# Antibody Fv design against an HxlR-type helix-turn-helix protein

Target, an HTH hxlR-type domain-containing protein from Bacillaceae: MDQKKICPRFEKALKILNHRWNTLLIFQLLDGPQRYSVIKNQLNISSRVLTERLKELETEEIVLRTVIPSTPVVIEYELTEKGYALAPVLKAIEQWSSEWVAITEK

Starting Fv: VH: QVQLVQSGAEVKKPGSSVKVSCKVSGGTFFTRSINWVRQAPGQGLEWMGRIISAADLLNYAQKFQGRVTITADESTSTAYMELSSLRSEDTAVYYCARKPGGNGFGIWGQGTMVTVSS VL: DIQMTQSPSSLSASVGDRVTITCQASQDITKNVNWYQHKPGKAPNLLISDASKLQTGVPSRFSGSGSGTHFTFTISSLQPEDIATYYCQHYRVSRPTTFGQGTKLEIK

Co-folded model of the target and the binder:
């Protein structure tokens, strides 16, 4: 009995998206470039986790980090074209979740 | 191979509008950027704007803000650039362009000559 | 919008010469610079992306370098077919794209 084989490219893509914060960060950045502090506050994410996840997404060329030479210096993060290509995936997850996922409140 | 095929040349009067089409064939349309660039006679290249249909991303050059509208039709894999309130200085060749996989515009349409004259 | 200033605006050189064109960005843009060759009646031709990445099919006499705000484009040995106008460009998908004003290259 042969096992189903998963395409290595698809498996790699899933490893990127499996990280909860990776997907949430990409979704947050669909709205355009944002400062580190804005992302941190909007997602309620620790600085350590945020920095680690942004660095991974930079390595994957999904996110671009920009230093704006102002007073004080401003650091922004934005999606690349590769990052924006994930918009349909995230919108589909959002639509599916609005119909099929229940949130249990206390 | 990805090809960008543009609509034909147009002659327009001042004050009117022009809408140039750019059909993508042989490749992905929905998730890739389409950029619009023009060159007036004796002038340099001017970027006008871009659309990524999948992301609802629209950017316009400040110079053209308010006069340019870029749209896309996913069902026909076609992008459109409409420039309103035409003036004689809008006489130019208009190009659509996109990146093949790098960061530069490596794939260009053939160009559309738009002439604005009385 | 980020401004891209090319130097010189025009240049005459002999076949075999080393030609250098520079481009200065108004802000730090890391390596987000592309270089194009444009001949009359044709669409622009991408030569170099990301400051230094030579495009497939482009002769090795073309090269680019730089990071931050200063960028250099070089033709190591000028050929007759290199007569064109050359443009630098800043590209980032979330921001307006800007071309330099161009450098017209002629053969003496």
């Amino acid at each position: 009995m042969d096992q189903k084989k998963i395409c290595p490219r698809f498996e790699k893509a899933l490893k990127i998206l499996n990280h909860r914060w990776n997907t949430l960060l990409i979704f947050q950045l669909l709205d355009g470039p944002q400062r580190y502090s804005v992302i941190k506050n909007q997602l309620n994410i620790s600085s350590r986790v945020l920095t680690e996840r942004l660095k991974e997404l930079e390595t994957e060329e999904i996110v671009l980090r920009t230093v704006i030479p102002s007073t004080p210096v401003v650091i922004e993060y934005e999606l690349t074209e590769k990052g924006y290509a994930l918009a349909p995936v995230l919108k589909a997850i959002e639509q599916w979740s609005s119909e099929w996922v229940a949130i249990t409140e206390k | 191979q990805v090809q960008l095929v543009q609509s034909g040349a147009e002659v327009k009067k001042p004050g009117s509008s022009v809408k140039v089409s750019c059909k993508v064939s042989g490749g992905t349309f929905f998730t890739r950027s389409i950029n619009w660039v023009r060159q007036a006679p004796g002038q340099g290249l001017e970027w006008m704007g871009r659309i990524i249909s999948a992301a609802d991303l629209l950017n316009y050059a400040q110079k053209f803000q308010g006069r340019v509208t870029i749209t896309a039709d996913e069902s026909t894999s076609t992008a459109y650039m409409e420039l309103s309130s035409l003036r004689s200085e809008d006489t130019a060749v208009y190009y659509c362009a996109r990146k093949p996989g790098g960061n530069g515009f490596g794939i260009w349409g053939q160009g559309t000559m738009v002439t604005v004259s009385s | 919008d980020i401004q891209m200033t090319q130097s010189p605006s025009s240049l005459s050189a002999s076949v075999g010469d080393r030609v250098t064109i520079t481009c200065q960005a108004s802000q730090d843009i890391t390596k987000n610079v592309n270089w194009y060759q444009h001949k009359p009646g044709k669409a622009p031709n991408l030569l170099i992306s990301d400051a230094s990445k030579l495009q497939t099919g482009v002769p090795s006499r073309f090269s680019g370098s730089g990071s931050g705000t200063h960028f250099t484009f070089t033709i190591s040995s000028l050929q007759p077919e290199d007569i064109a106008t050359y443009y630098c460009q800043h590209y980032r998908v979330s921001r307006p794209t800007t071309f330099g004003q161009g450098t017209k290259l002629e053969i003496k």

The site spans a helical face of the target (E81, Y84, A85, P88), nearby K91, strand residues L64, T66, E76 and E78, and loop residues P33 and T80. The heavy chain mostly meets the helical face, while light-chain CDR3 reaches from there across the strands.

All structures and binding changes here are computed, not measured in the lab. Numbering runs sequentially along each chain, not by an antibody scheme. Each candidate is compared with the parent, the best design so far.

## The helical face and adjoining strands

The first candidate is heavy-chain S33I+L57Y+K99R. In the parent, S33 hydrogen-bonds to target E81, K99 forms a salt bridge with it, and L57 rests on target Y84. The variant is predicted to bind about as strongly as the parent, which stays. I33 keeps the backbone hydrogen bond and packs against E81, R99 keeps the bridge, and Y57 only grazes Y84. Light-chain Y91 loses its hydrogen bond to E81, so that glutamate seems to tolerate fewer polar partners.

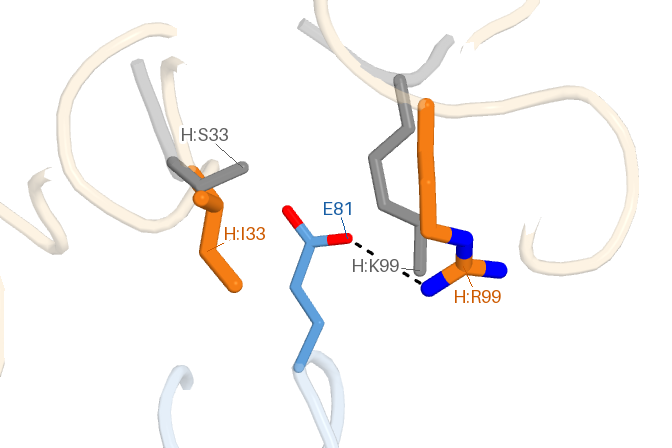
Heavy-chain S33I+K99R beside target E81, with old side chains in gray, new ones in orange and target residues in blue. Only one of the repeated predictions is pictured each time, with dashes for its possible hydrogen bonds; the description keeps to bonds found in a majority of the models.

Heavy-chain R32M+A54R comes with light-chain S94K. R32 skims target E81, A54 packs on target P88 and hydrogen-bonds through its backbone to target K91, and S94 lies against target P33. Predicted association deteriorates sharply. No reliable pose emerges, though long cations replacing two small residues could crowd the interface.

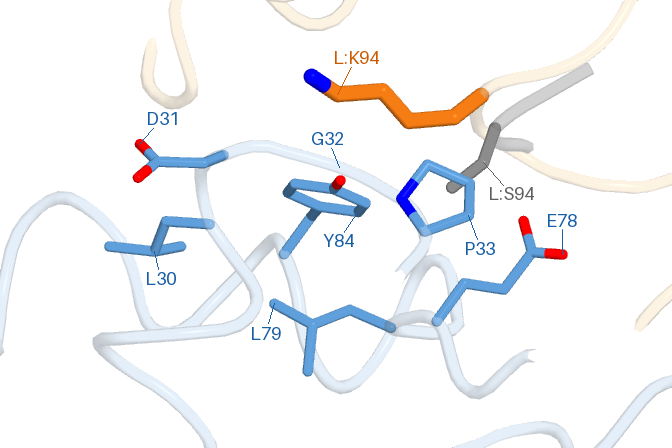
Light-chain S94K among target residues including P33, E78 and Y84.

Heavy-chain D56E+L57N is paired with light-chain R95F. D56 and R95 form salt bridges with target K91 and E76 respectively, and L57 contacts target Y84. This binder is expected to grip the target far worse. Its placement is uncertain, but phenylalanine cannot replace arginine's charge beside the acidic strands, which may contribute.

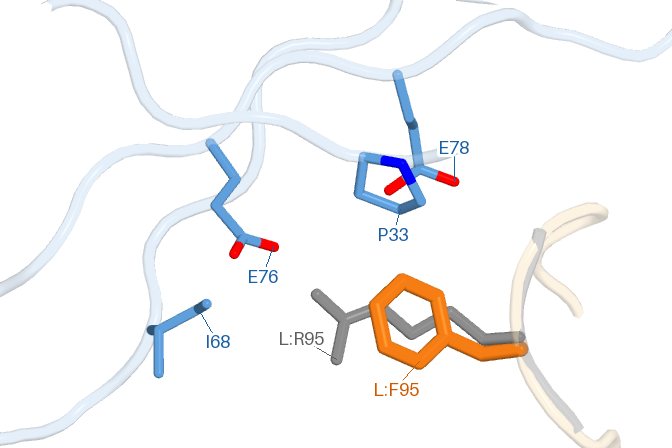
Light-chain R95F near target P33, I68, E76 and E78.

Heavy-chain T31S joins light-chain V33L+S94T. T31 touches target A85, S94 touches target P33, and V33 has no lasting target contact. The variant is predicted to associate less readily than the parent. The mutations are conservative, and with no dependable pose, contacts cannot explain the loss.

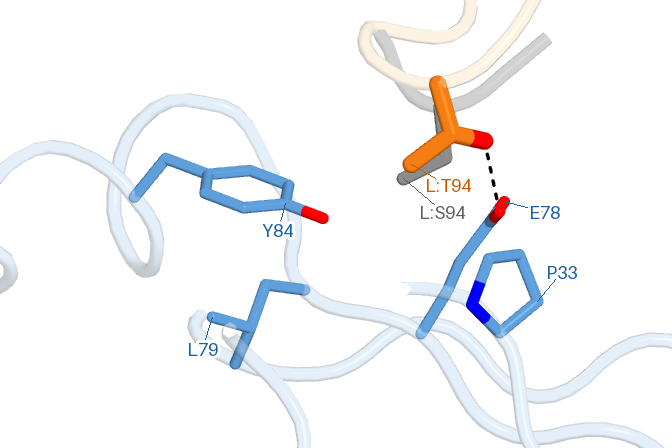
Light-chain S94T with target P33, E78, L79 and Y84.

Heavy-chain T31Y+A54I+K99S changes the residues facing target A85, P88 and E81 respectively. With these installed, the design is modelled as an inferior binder. Its geometry is unresolved, although added bulk at positions 31 and 54 might hold it off the helix.

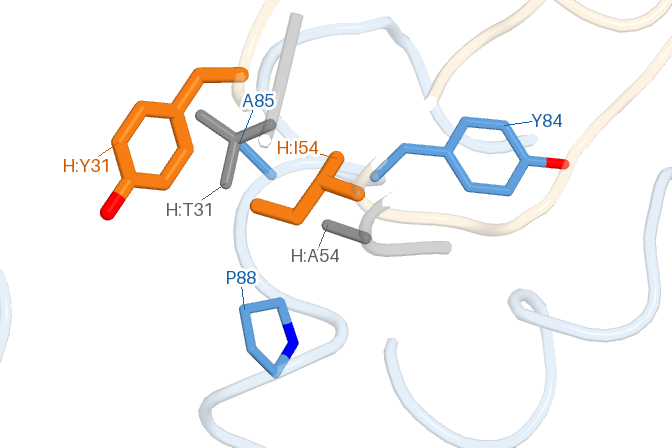
Heavy-chain T31Y+A54I by target Y84, A85 and P88.

Heavy-chain A54V+L57R+K99H and light-chain R95N replace residues contacting target P88, Y84, E81 and E76, in that order. The predicted interaction is undermined, and no pose can be trusted. Enlarging A54 and removing the charge of R95 are both plausible causes.

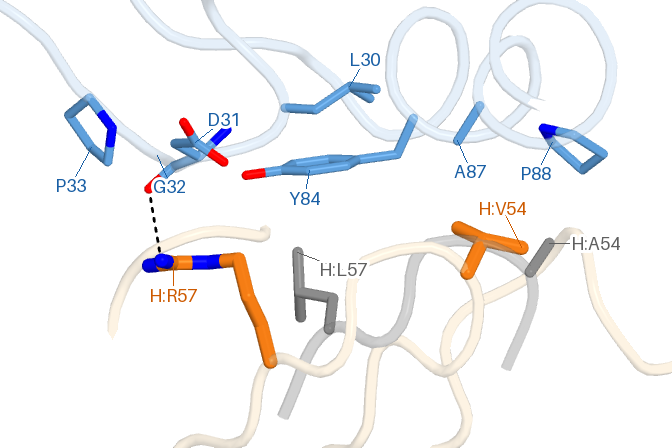
Heavy-chain A54V+L57R near target D31, Y84, P88 and their neighbours.

Heavy-chain T31S+S33D+A54E alters the contacts with target A85, E81 and P88. The variant seems, by prediction, to bind much less strongly than the parent. It has no convincing pose, but D33 would bring a negative charge to E81, and E54 would put one against nonpolar P88.

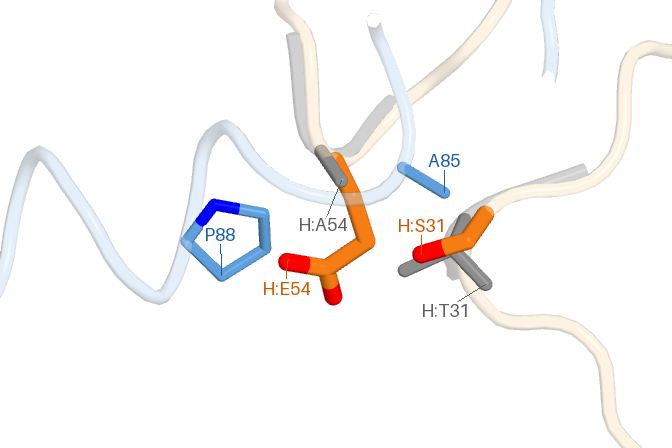
Heavy-chain T31S+A54E laid onto the parent's pose, with target A85 and P88.

## The CDR3 loops and their neighbours

Heavy-chain G102S changes a CDR3 glycine that makes no stable target contact. Predicted association holds, and the starting design remains the parent. Serine also stays clear of the target, which probably explains the indifference.

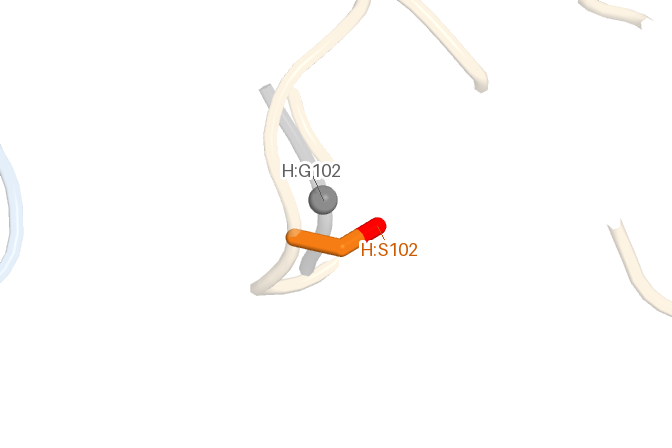
Heavy-chain G102S, with no target residue close enough to draw.

Heavy-chain F30L accompanies light-chain R92K+V93Y+S94D. F30 packs on target P88. R92 lies across target L64 and T66, hydrogen-bonding to T66 and pairing with target E78. V93 sits against target T80, E81 and Y84, and S94 against P33. The computed grip is far worse, with no settled pose. Tyrosine may be too large for the valine's place, and aspartate may repel E78.

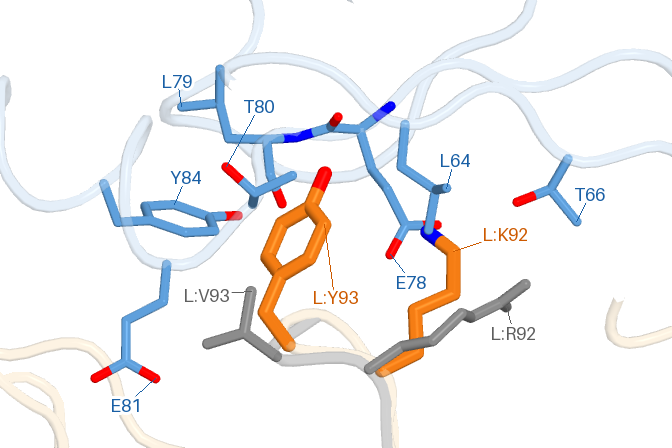
Light-chain R92K+V93Y laid onto the parent's pose, near target L64, T66, E78, E81 and Y84.

Heavy-chain F30L+T31R+R32W+A54P covers both residues packed on target P88, plus T31 at target A85 and R32 at the fringe of target E81. The variant is predicted to associate far less readily. No credible pose results, but reshaping so much of the helix-facing surface plausibly spoils the fit.

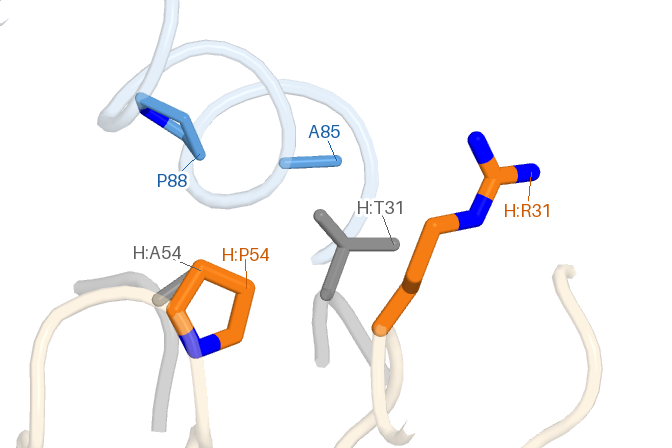
Heavy-chain T31R+A54P laid onto the parent's pose, beside target A85 and P88.

Heavy-chain P100G replaces a CDR3 proline with no persistent target contact. With it installed, the design is predicted to be a superior binder and becomes the parent. G100 makes no steady contact either, and neighbouring K99 loses its salt bridge to target E81. The contacts do not explain the gain, though glycine may let the loop settle differently.

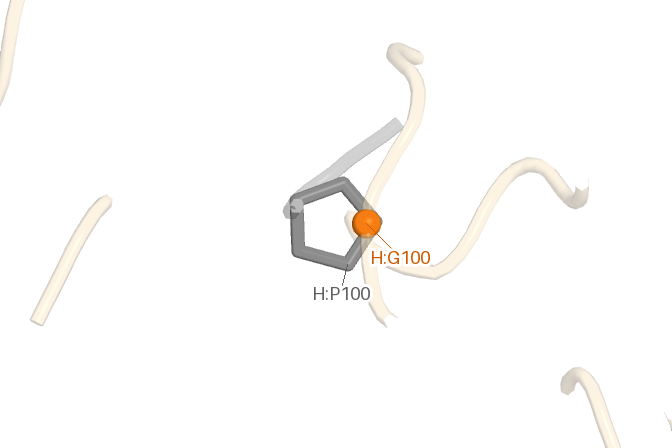
Heavy-chain P100G, with no target residue within drawing distance.

Heavy-chain S53I+K99L is combined with light-chain T30Q. Of the old residues, only K99 touches the target consistently, packing on E81. The modelled interaction is reinforced, and all three mutations carry forward. L99 still packs on E81, I53 has no steady contact, and Q30 hydrogen-bonds to the backbone of target R65. Heavy-chain A54 takes over the target A85 contact from T31, while A54 and D56 lose their bonds to target K91. Glutamine's longer reach may help, but its share is not isolated.

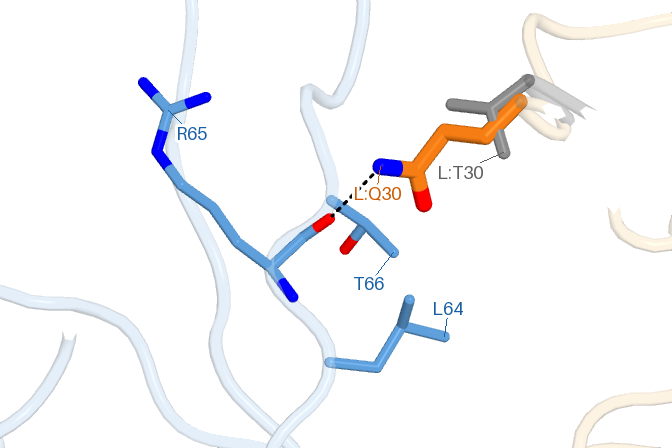
Light-chain T30Q alongside target L64, R65 and T66.

## Around target Y84 and A85

Heavy-chain A55S joins light-chain V93I+S94F. A55 rests on target Y84, and V93 on target T80, E81 and Y84. In this parent, S94 packs on target P33 and E78 and hydrogen-bonds to Y84. The variant is expected to bind much less strongly. S55 gains a hydrogen bond to Y84, whereas F94 loses one while packing on target G32, P33, E78 and Y84. I93 leaves T80, heavy-chain A54 leaves target A85, and light-chain R95 leaves P33. The extra bulk probably displaces the surrounding contacts.

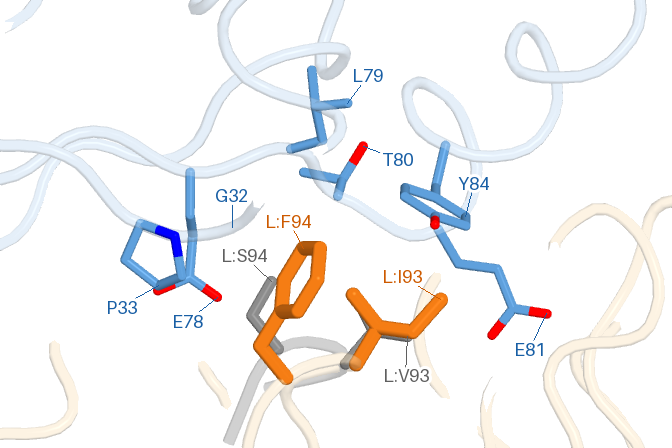
Light-chain V93I+S94F among target residues including P33, E78, T80 and Y84.

Heavy-chain T31S, now alone, trims a residue that only brushes target E81 and A85. Predicted association seems to hold, and the parent is retained. S31 just grazes A85, suggesting that the lost methyl group matters little here.

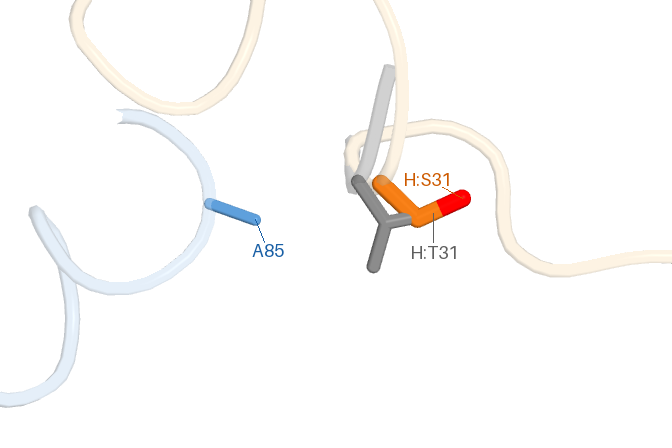
Heavy-chain T31S next to target A85.

Heavy-chain T31S+L57K+G101D comes with light-chain Y91F. T31 brushes target E81 and A85, L57 packs on target Y84, G101 has no regular contact, and Y91 packs on and hydrogen-bonds to E81. This binder is predicted to grip better and becomes the parent. K57 hydrogen-bonds to the backbone of target D31, and light-chain R92 regains a hydrogen bond to target T66. F91 and S31 touch only lightly, and D101 has no steady contact. The new hydrogen bonds may outweigh the contacts surrendered, but no single mutation can be credited.

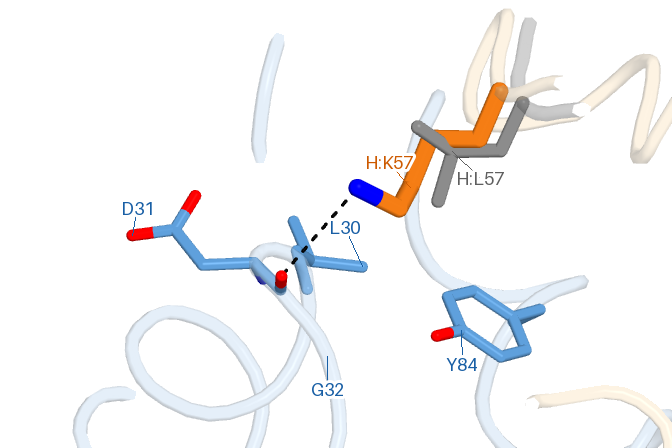
Heavy-chain L57K with target L30, D31, G32 and Y84.

## What the target wants

The best design carries heavy-chain T31S+S53I+L57K+K99L+P100G+G101D and light-chain T30Q+Y91F. It is predicted to bind far better than the start, with moderate confidence in the modelled interface.

Final Fv: VH: QVQLVQSGAEVKKPGSSVKVSCKVSGGTFFSRSINWVRQAPGQGLEWMGRIIIAADKLNYAQKFQGRVTITADESTSTAYMELSSLRSEDTAVYYCARLGDGNGFGIWGQGTMVTVSS VL: DIQMTQSPSSLSASVGDRVTITCQASQDIQKNVNWYQHKPGKAPNLLISDASKLQTGVPSRFSGSGSGTHFTFTISSLQPEDIATYYCQHFRVSRPTTFGQGTKLEIK

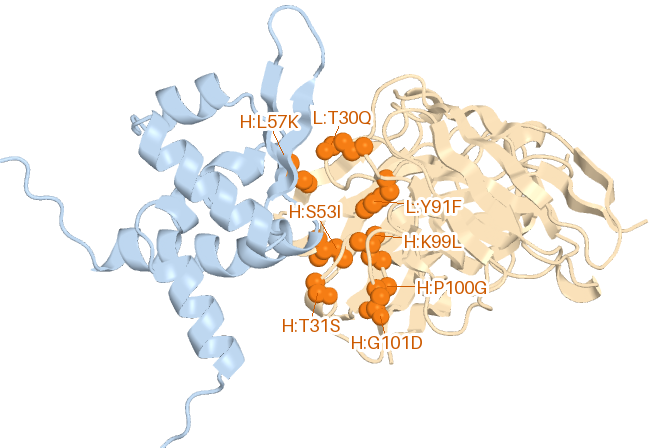
The final complex, with the target pale blue, the binder pale orange and side chains that differ from the start as orange spheres.

On the helical face, the predictions favor close nonpolar packing: heavy-chain F30 on target P88, small A54 on A85 and P88, and I52 and A55 on Y84. Target E81 takes hydrogen bonds from heavy-chain S33 and packing from L99, and appears not to need a salt bridge.

Toward the strands, they favor light-chain R92 at target L64 and T66, and cationic R95 at E76 and E78. Between these sit compact V93, against target T80, E81 and Y84, and S94, whose hydroxyl suits Y84. Long polar side chains at light-chain 30 and heavy-chain 57 reach the target backbone at R65 and D31. Glycine at heavy-chain 100 is the only gain traced to one mutation.

The predictions disfavor enlarging heavy-chain A54 or light-chain V93 and S94, removing the charge of light-chain R95, and placing an acid at heavy-chain 33. These cautions remain inferences, since each change appears only alongside others.